Mutations in a minibinder against a Paenibacillus DUF2642 domain-containing protein

The target is a DUF2642 domain-containing protein from Paenibacillus, modelled with this sequence: MNLMDRLAQHVKHEVMLQAEGFASEAGMLQKVGKRFIRVSDQYFVPHTLHEIVLLNGPRKQGAASVSLRTTYGGSFSAELVKVGTDFAEVVVSREAARTKQWVLIPLARVISIEETG

The starting minibinder has 85 residues: MPFPVRFSEVRSSLEFRGFRIYIFKSHALIFDPSGRPIVRLFRADPDDIFEVLLAAFADNGDDASPEEIRELVKEVARERRRNRR

Backbone model:
């Protein structure tokens, strides 16, 4: 499963997007193409983002505790749900969120994933 | 406003068929002729940019040809290189 396949499962649900110098509020994932998505009437290229937070949809329990080292935000702890061909799916507790965040991270942004538990 | 725009950080701009393309240090933002932002590009390669522009222009009812869009992609890439530091 690649990142675009995973995103297609979340169409009609909300996401939040983060990239260099950019962090969005929640927006509706409207369309998933081969190389792009449309969120709140704007087009984005997902593999160029840092993180895509999945909101308002079915969730799976994380399996393994890991430490992720990233190109954009250093290292942080998470529960690893899966590693696709070009992305990691993790559950992260963030101070700004009221619940755990379900996050997709393009592997281009991941330096290492190390199991910690 | 879910997607803020920092116009003070614009480094250059292009115009194409009424669309305005603003070039920033690490991204580009495209507005349609009505002044709405419709595309936000980070470090995307030319094929990604082409696919996005083809879709966005069609959604806007613009009949620019694939060849014209390819030329725009080249121009955007040149401007981004000039403005990257």
């Amino acid at each position: 499963m690649n990142l675009m396949d995973r995103l297609a499962q979340h169409v009609k649900h909300e996401v939040m997007l983060q990239a260099e110098g950019f962090a969005s509020e929640a927006g509706m994932l409207q369309k998933v193409g081969k190389r792009f998505i449309r969120v709140s009437d704007q087009y984005f290229v997902p593999h160029t983002l840092h993180e895509i937070v999945l909101l308002n949809g079915p969730r799976k329990q994380g399996a393994a505790s890991v430490s992720l080292r990233t190109t954009y935000g250093g290292s942080f702890s998470a529960e690893l749900v899966k590693v696709g061909t070009d992305f990691a799916e993790v559950v992260v507790s963030r101070e700004a969120a009221r619940t755990k965040q379900w996050v997709l991270i393009p592997l281009a942004r991941v330096i290492s994933i190390e199991e910690t538990g | 406003m879910p997607f803020p725009v920092r116009f003070s950080e614009v480094r250059s701009s292009l115009e194409f068929r009424g669309f305005r393309i603003y070039i920033f240090k690490s991204h580009a933002l495209i507005f349609d002729p009505s002044g709405r932002p419709i595309v936000r590009l980070f470090r995307a390669d030319p094929d990604d940019i082409f696919e996005v522009l083809l879709a966005a222009f069609a959604d806007n009812g613009d009949d620019a040809s694939p060849e014209e869009i390819r030329e725009l992609v080249k121009e955007v890439a040149r401007e981004r290189r000039r403005n990257r530091r």

All structures and outcomes here are computed predictions rather than measurements, and real binding may differ.

Design 1. Mutating binder leucine 41 to isoleucine and alanine 56 to asparagine greatly reduces predicted binding, so the starting design remains the current lead. Leu41, on strand 4, only grazes target Val45, while Ala56, on helix 1, rests against target Tyr43. A polar amide may suit that aromatic ring poorly, but the mutant cannot be placed reliably and neither mutation is isolated.

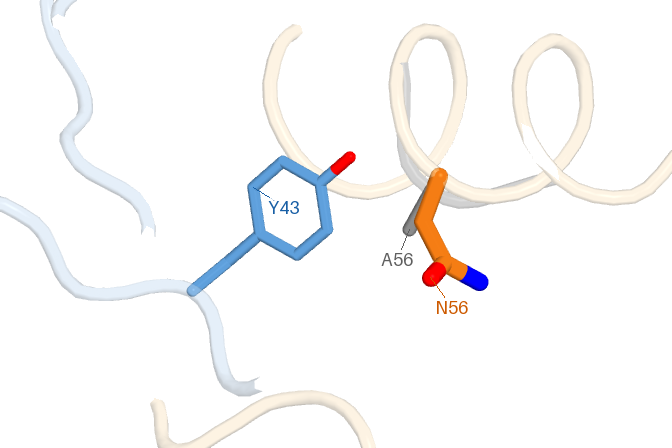
Binder alanine 56 to asparagine beside target Tyr43, with the old side chain in gray, the new in orange and the target in blue. Dashes in these pictures mark polar contacts in a single prediction; the text counts only contacts that most of the models share.

Design 2. Proline 2 to arginine, phenylalanine 42 to valine, arginine 43 to glutamate and alanine 56 to glycine together come out far behind in the prediction. In the current lead, loop residue Phe42 nestles among target Ala19, Phe22, Phe44 and Leu49, and binder Arg43 forms a salt bridge with target Glu20. No dependable complex emerges, though shrinking nonpolar side chains and reversing a paired charge are plausible causes.

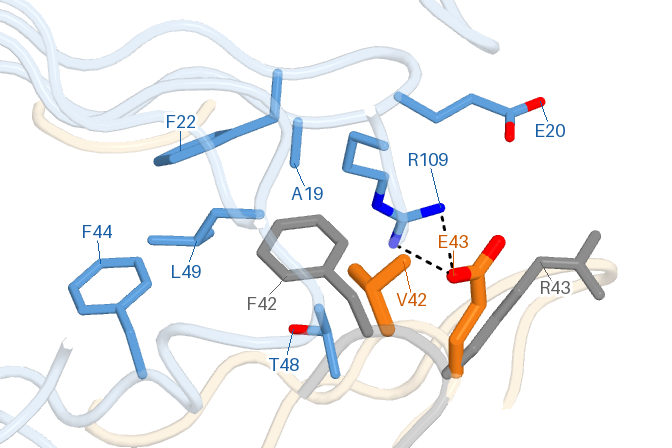
Binder phenylalanine 42 to valine and arginine 43 to glutamate, with target Glu20, Phe22, Phe44 and Leu49.

Design 3. Proline 37 to valine is predicted to improve binding and becomes the current lead. Binder Pro37, in the loop before strand 4, lies against target Gln42, whereas valine only skims target Asp41 and Gln42. Binder Phe3 gains contact with target Ala23 and leaves Ser40, Gln42 and Phe44. These shifts do not readily explain the gain.

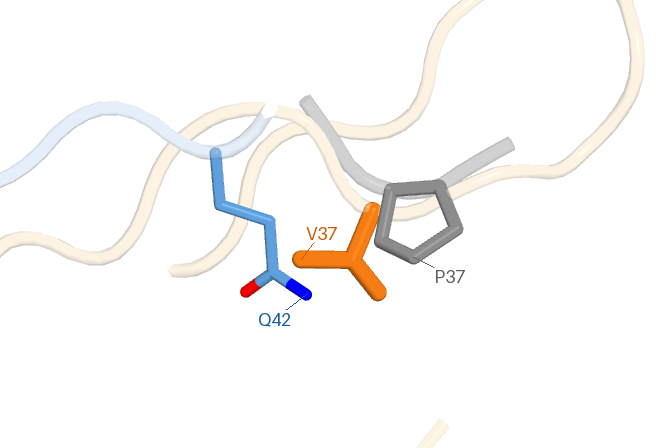
Binder proline 37 to valine beside target Gln42.

Design 4. With leucine 41 to phenylalanine, arginine 43 to asparagine, alanine 55 to leucine and alanine 56 to tyrosine, the modelled interaction gets much weaker. Binder Ala55 and Ala56 sit against target Phe36 and Tyr43, respectively. Bulky replacements may push helix 1 off those rings, although the mutant's placement is uncertain and the other mutations could contribute.

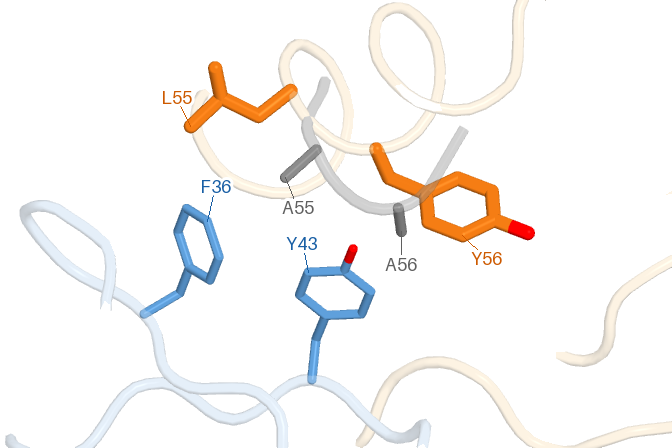
Binder alanine 55 to leucine and alanine 56 to tyrosine, with target Phe36 and Tyr43.

Design 5. Phenylalanine 42 to glutamate with glutamate 51 to aspartate underperforms badly in silico. Binder Glu42 meets target Ala19 and Thr48 but loses Phe22, Phe44 and Leu49. On helix 1, binder Asp51 adds a salt bridge to target Arg35. The likelier cause is therefore the carboxylate at position 42, a poor match for a hydrophobic patch.

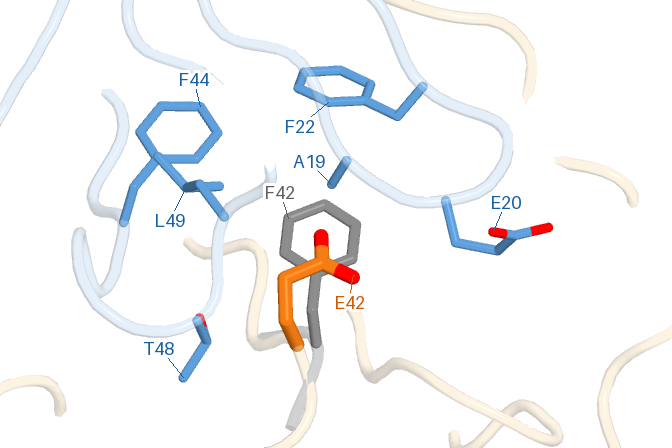
Binder phenylalanine 42 to glutamate among target Ala19, Phe22, Phe44, Thr48 and Leu49.

Design 6. Arginine 40 to phenylalanine and phenylalanine 42 to leucine are predicted to impair binding severely. On strand 4, binder Phe40 keeps the backbone hydrogen bond with target Tyr43 and contact with Phe44, but lacks arginine's contact with target Phe22 and hydrogen bond to Gln42. Binder Leu42 trades the hydrophobic patch for a backbone hydrogen bond to target Thr48, and binder Asp48 loses target His47. Nonpolar character alone seems insufficient here.

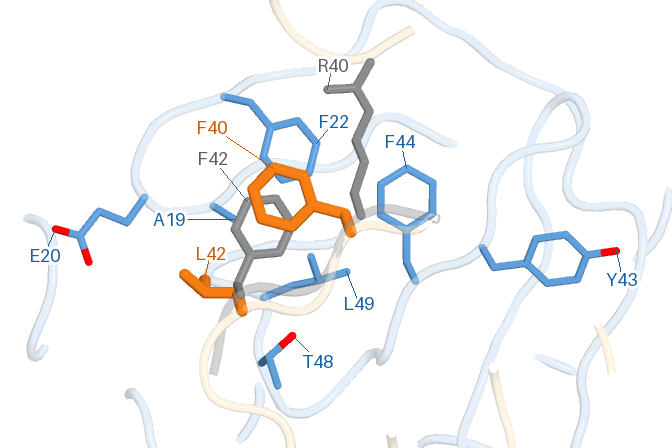
Binder arginine 40 to phenylalanine and phenylalanine 42 to leucine, with target Phe22, Tyr43, Phe44 and Thr48.

Design 7. Proline 2 to methionine with alanine 56 to valine comes out ahead in the prediction, and both are carried forward. Binder Met2, in the N-terminal loop, brushes target Glu25, where proline had no lasting contact. Binder Val56 stays on target Tyr43 and may fill that space better, although binder Phe42 loses contact with target Phe44. Either mutation could supply the gain.

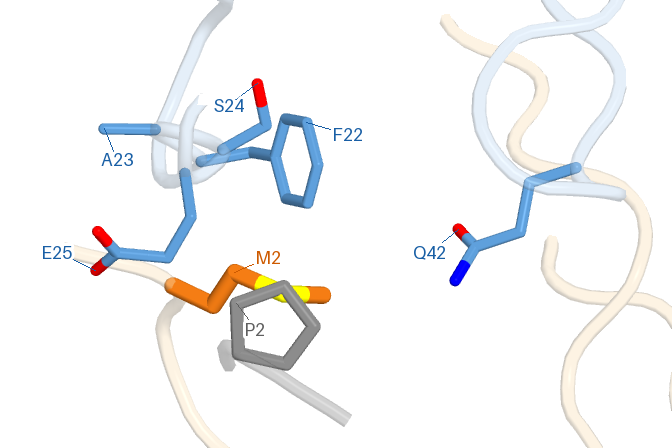
Binder proline 2 to methionine with target Phe22, Ser24 and Glu25, the old binder overlaid on the new pose.

Design 8. After phenylalanine 42 to glutamine and aspartate 48 to serine, predicted binding is sharply reduced. Binder Gln42 contacts target Ala19 and Thr48, giving up Phe22 and Leu49. On helix 1, binder Ser48 lies against target Arg35 and Val45 but loses aspartate's salt bridge to Arg35 and hydrogen bond to His47. Both the hydrophobic and the polar losses may matter.

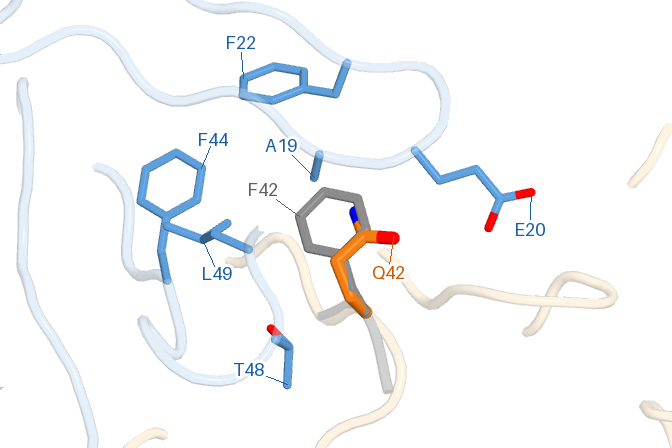
Binder phenylalanine 42 to glutamine among target Ala19, Phe22, Thr48 and Leu49.

Design 9. Arginine 43 to glycine with leucine 54 to lysine outperforms the current lead in silico and replaces it. By this stage binder Arg43 sits near target Arg109, so glycine, which just reaches target Thr48, may relieve repulsion between positive charges. Binder position 54, on helix 1, has no persistent target contact before or after, but an indirect contribution remains possible.

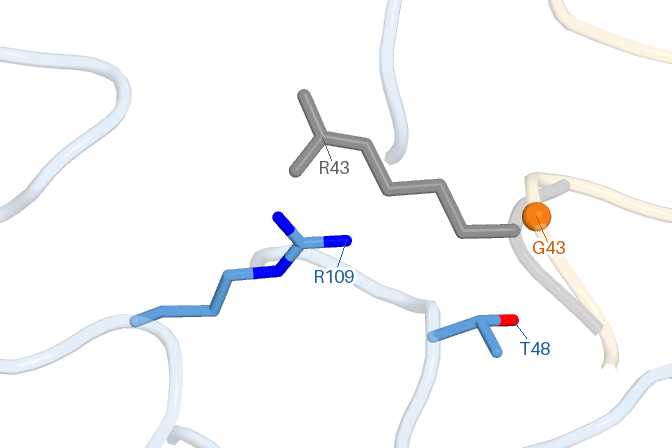
Binder arginine 43 to glycine with target Thr48 and Arg109.

Design 10. With methionine 1 to serine, isoleucine 38 to valine, valine 39 to alanine and valine 73 to alanine, the modelled interaction gets stronger, and all are kept. Binder residue 1 exchanges a backbone hydrogen bond to target Glu25 for contact with Phe22. On strand 4, binder Val38 retains its backbone pairing with target Tyr43, and binder Ala39 still lies against that residue. Binder Ala55 and Asp59 now also press against the tyrosine, and binder Val37 against target Gln42, though Asp59 loses a salt bridge to target Lys31. Smaller strand side chains may allow a closer fit, but no mutation is isolated, including that at position 73 on helix 2, which stays off the target.

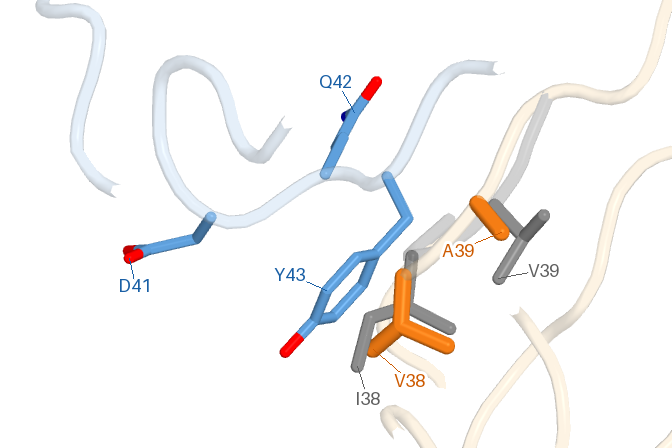
Binder isoleucine 38 to valine and valine 39 to alanine, with target Asp41, Gln42 and Tyr43.

Design 11. Serine 26 to threonine with leucine 41 to phenylalanine is predicted to impair binding. Glancing contacts become fuller ones, between binder loop residue Thr26 and target Glu20 and between binder Phe41 and target Val45. Binder Val52 also gains target Phe36. The added contact does not account for the decline.

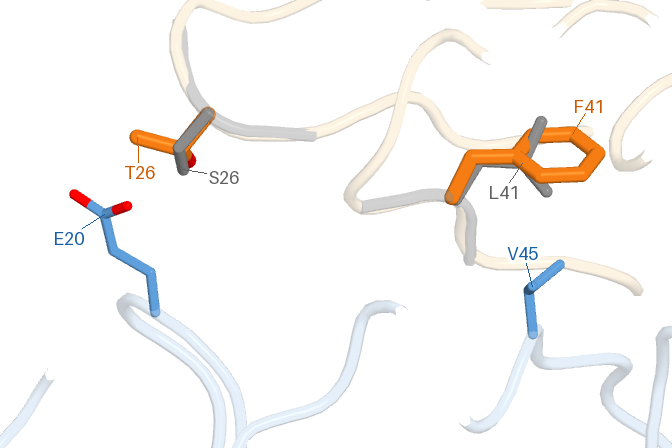
Binder serine 26 to threonine and leucine 41 to phenylalanine, with target Glu20 and Val45.

Design 12. Aspartate 45 to threonine and arginine 85 to glutamine leave predicted binding essentially unchanged and are not kept. Binder loop position 45 only grazes target Arg35 in either form, and the C-terminal residue makes no consistent contact, which may explain the tolerance. A new backbone hydrogen bond between binder Phe42 and target Thr48 brings no evident benefit.

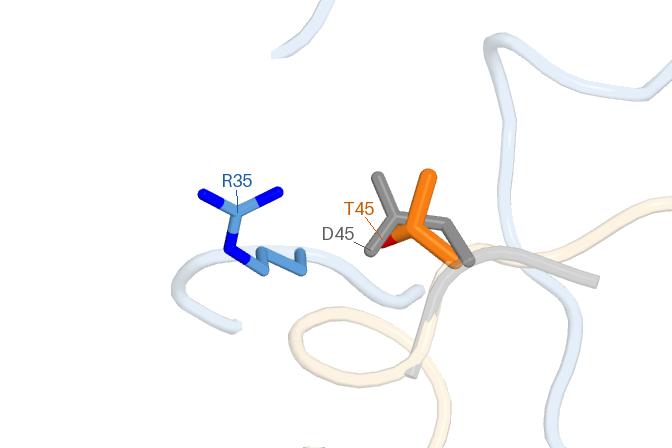
Binder aspartate 45 to threonine beside target Arg35.

Design 13. Valine 38 to tyrosine with glycine 43 to leucine falls far behind in the prediction. Binder Tyr38 keeps the backbone hydrogen bond and adds packing against target Tyr43, while binder Leu43 settles against target Thr48. The contacts offer no clear cause, though crowding or the loss of glycine's backbone freedom is conceivable.

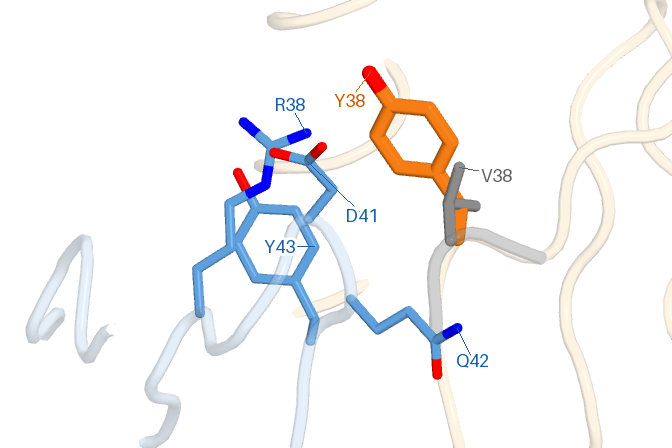
Binder valine 38 to tyrosine with target Arg38, Asp41, Gln42 and Tyr43.

Design 14. With serine 26 to threonine alone, predicted binding is about the same, and the current lead stands. Binder Thr26 again makes fuller contact with target Glu20, to no apparent effect. This points to leucine 41 to phenylalanine as the liability in design 11.

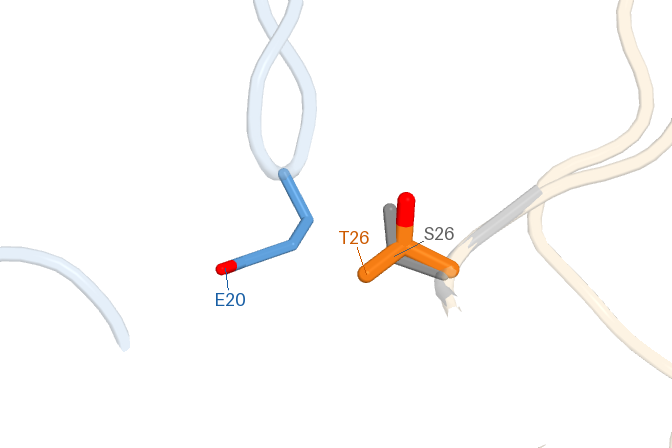
Binder serine 26 to threonine beside target Glu20.

Design 15. Alanine 39 to leucine underperforms in silico. Either side chain contacts target Tyr43, and binder Val52 gains target Phe36 and Val45, so lost contact is not the explanation. Together with design 10, where alanine replaces valine, this suggests that the space beside the tyrosine best suits a small residue.

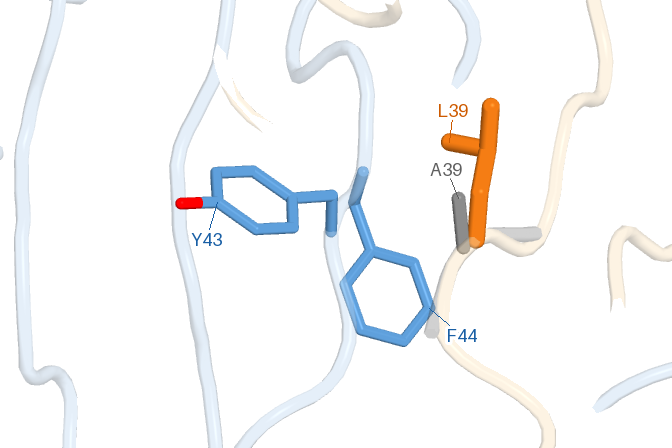
Binder alanine 39 to leucine with target Tyr43 and Phe44.

Design 16. Arginine 40 to lysine and leucine 41 to isoleucine weaken the modelled interaction. Binder Lys40 preserves the backbone pairing and the contacts with target Phe22 and Phe44, but not the hydrogen bond to target Gln42, which may need arginine's longer reach. Binder Val37 also loses its packing on that glutamine, and binder Ile41 no longer reaches target Val45. Either mutation could be responsible.

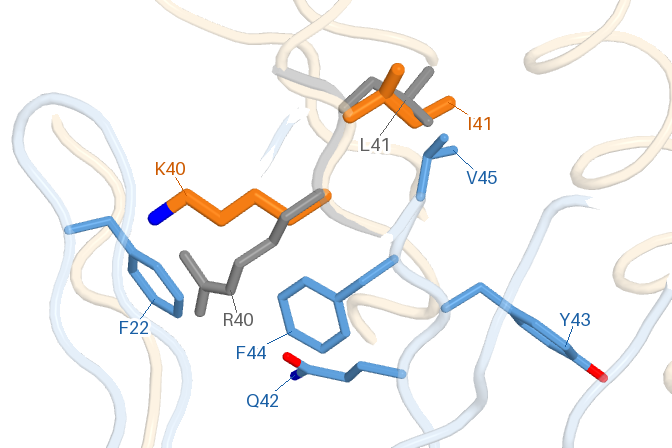
Binder arginine 40 to lysine and leucine 41 to isoleucine, with target Phe22, Gln42, Phe44 and Val45.

Design 17. Pairing arginine 40 to lysine with phenylalanine 42 to leucine greatly reduces predicted binding. The losses at target Gln42 recur, and binder Leu42 merely skims target Ala19, Thr48 and Leu49, missing Phe22 and Phe44. The steeper drop than in design 16 suggests that leucine cannot replace the broad aromatic ring.

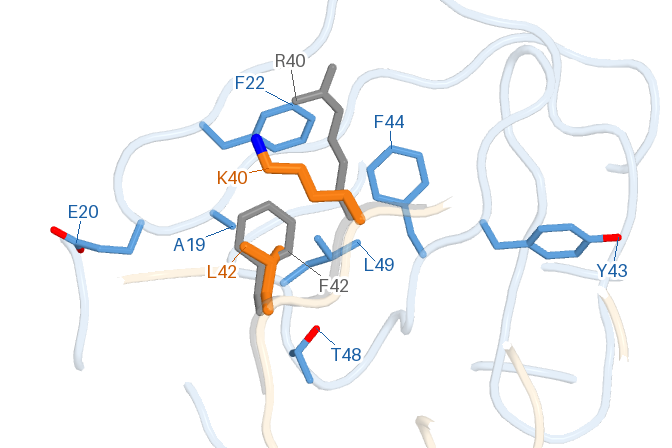
Binder arginine 40 to lysine and phenylalanine 42 to leucine, with target Ala19, Phe22, Phe44 and Leu49.

Design 18. Phenylalanine 3 to methionine, aspartate 48 to tryptophan, valine 56 to methionine and aspartate 59 to asparagine underperform by a wide margin in silico. Binder Met3 loses target Phe22, while binder Met56 remains on target Tyr43. Binder Trp48 spreads over target Arg35, Val45, His47 and Thr48 without aspartate's salt bridge or hydrogen bond. Binder Asn59 likewise forfeits a salt bridge to target Arg38 and a hydrogen bond to Tyr43. Lost charge pairing is a plausible cause, though the mutations cannot be separated.

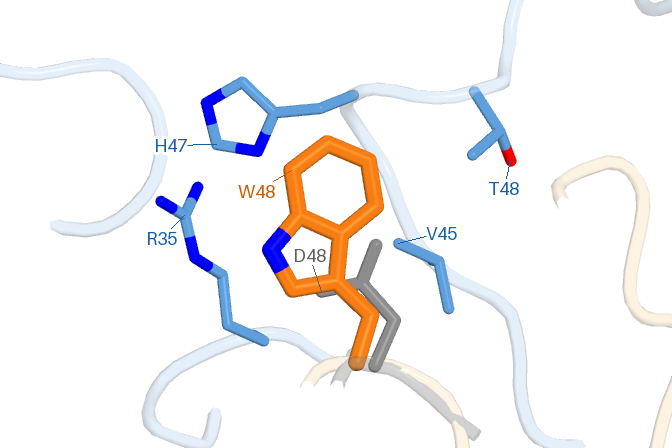
Binder aspartate 48 to tryptophan among target Arg35, Val45, His47 and Thr48.

Design 10 is the best overall, with a confidently modelled interface and predicted binding far better than at the start. It combines the mutations of designs 3, 7, 9 and 10 in this sequence: SMFPVRFSEVRSSLEFRGFRIYIFKSHALIFDPSGRVVARLFGADPDDIFEVLKAVFADNGDDASPEEIRELAKEVARERRRNRR

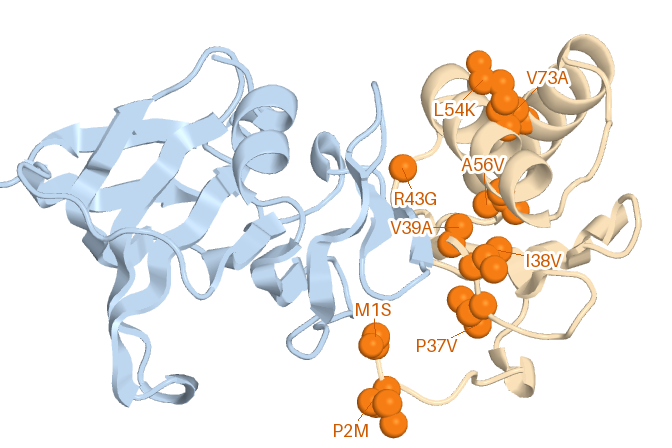
The final complex, with the target in pale blue, the binder in pale orange and side chains that differ from the start as orange spheres.

The predictions favor a binder whose strand pairs with the backbone of target Tyr43 through positions 38 and 40, with compact side chains at 38 and 39. Binder Arg40 appears well suited to lie across target Phe22 and Phe44 while hydrogen bonding to Gln42. The most consistent preference is for phenylalanine at binder position 42, against target Ala19, Phe22, Phe44 and Leu49. Every design that replaces it fares far worse, although each also carries other mutations.

On helix 1, the predictions favor modest nonpolar residues, binder Val52, Ala55 and Val56, over the surface formed by target Phe36 and Tyr43. Acidic residues flank them, with binder Asp48 engaging target Arg35 and His47, and binder Asp59 engaging target Arg38 and Tyr43. Glycine is the best-performing residue seen at binder position 43, where a positive charge can approach target Arg109. The predictions argue against removing those aspartates or adding bulk at binder positions 39 and 41, and less certainly at 38, 43, 55 and 56, even when a larger side chain makes more contact.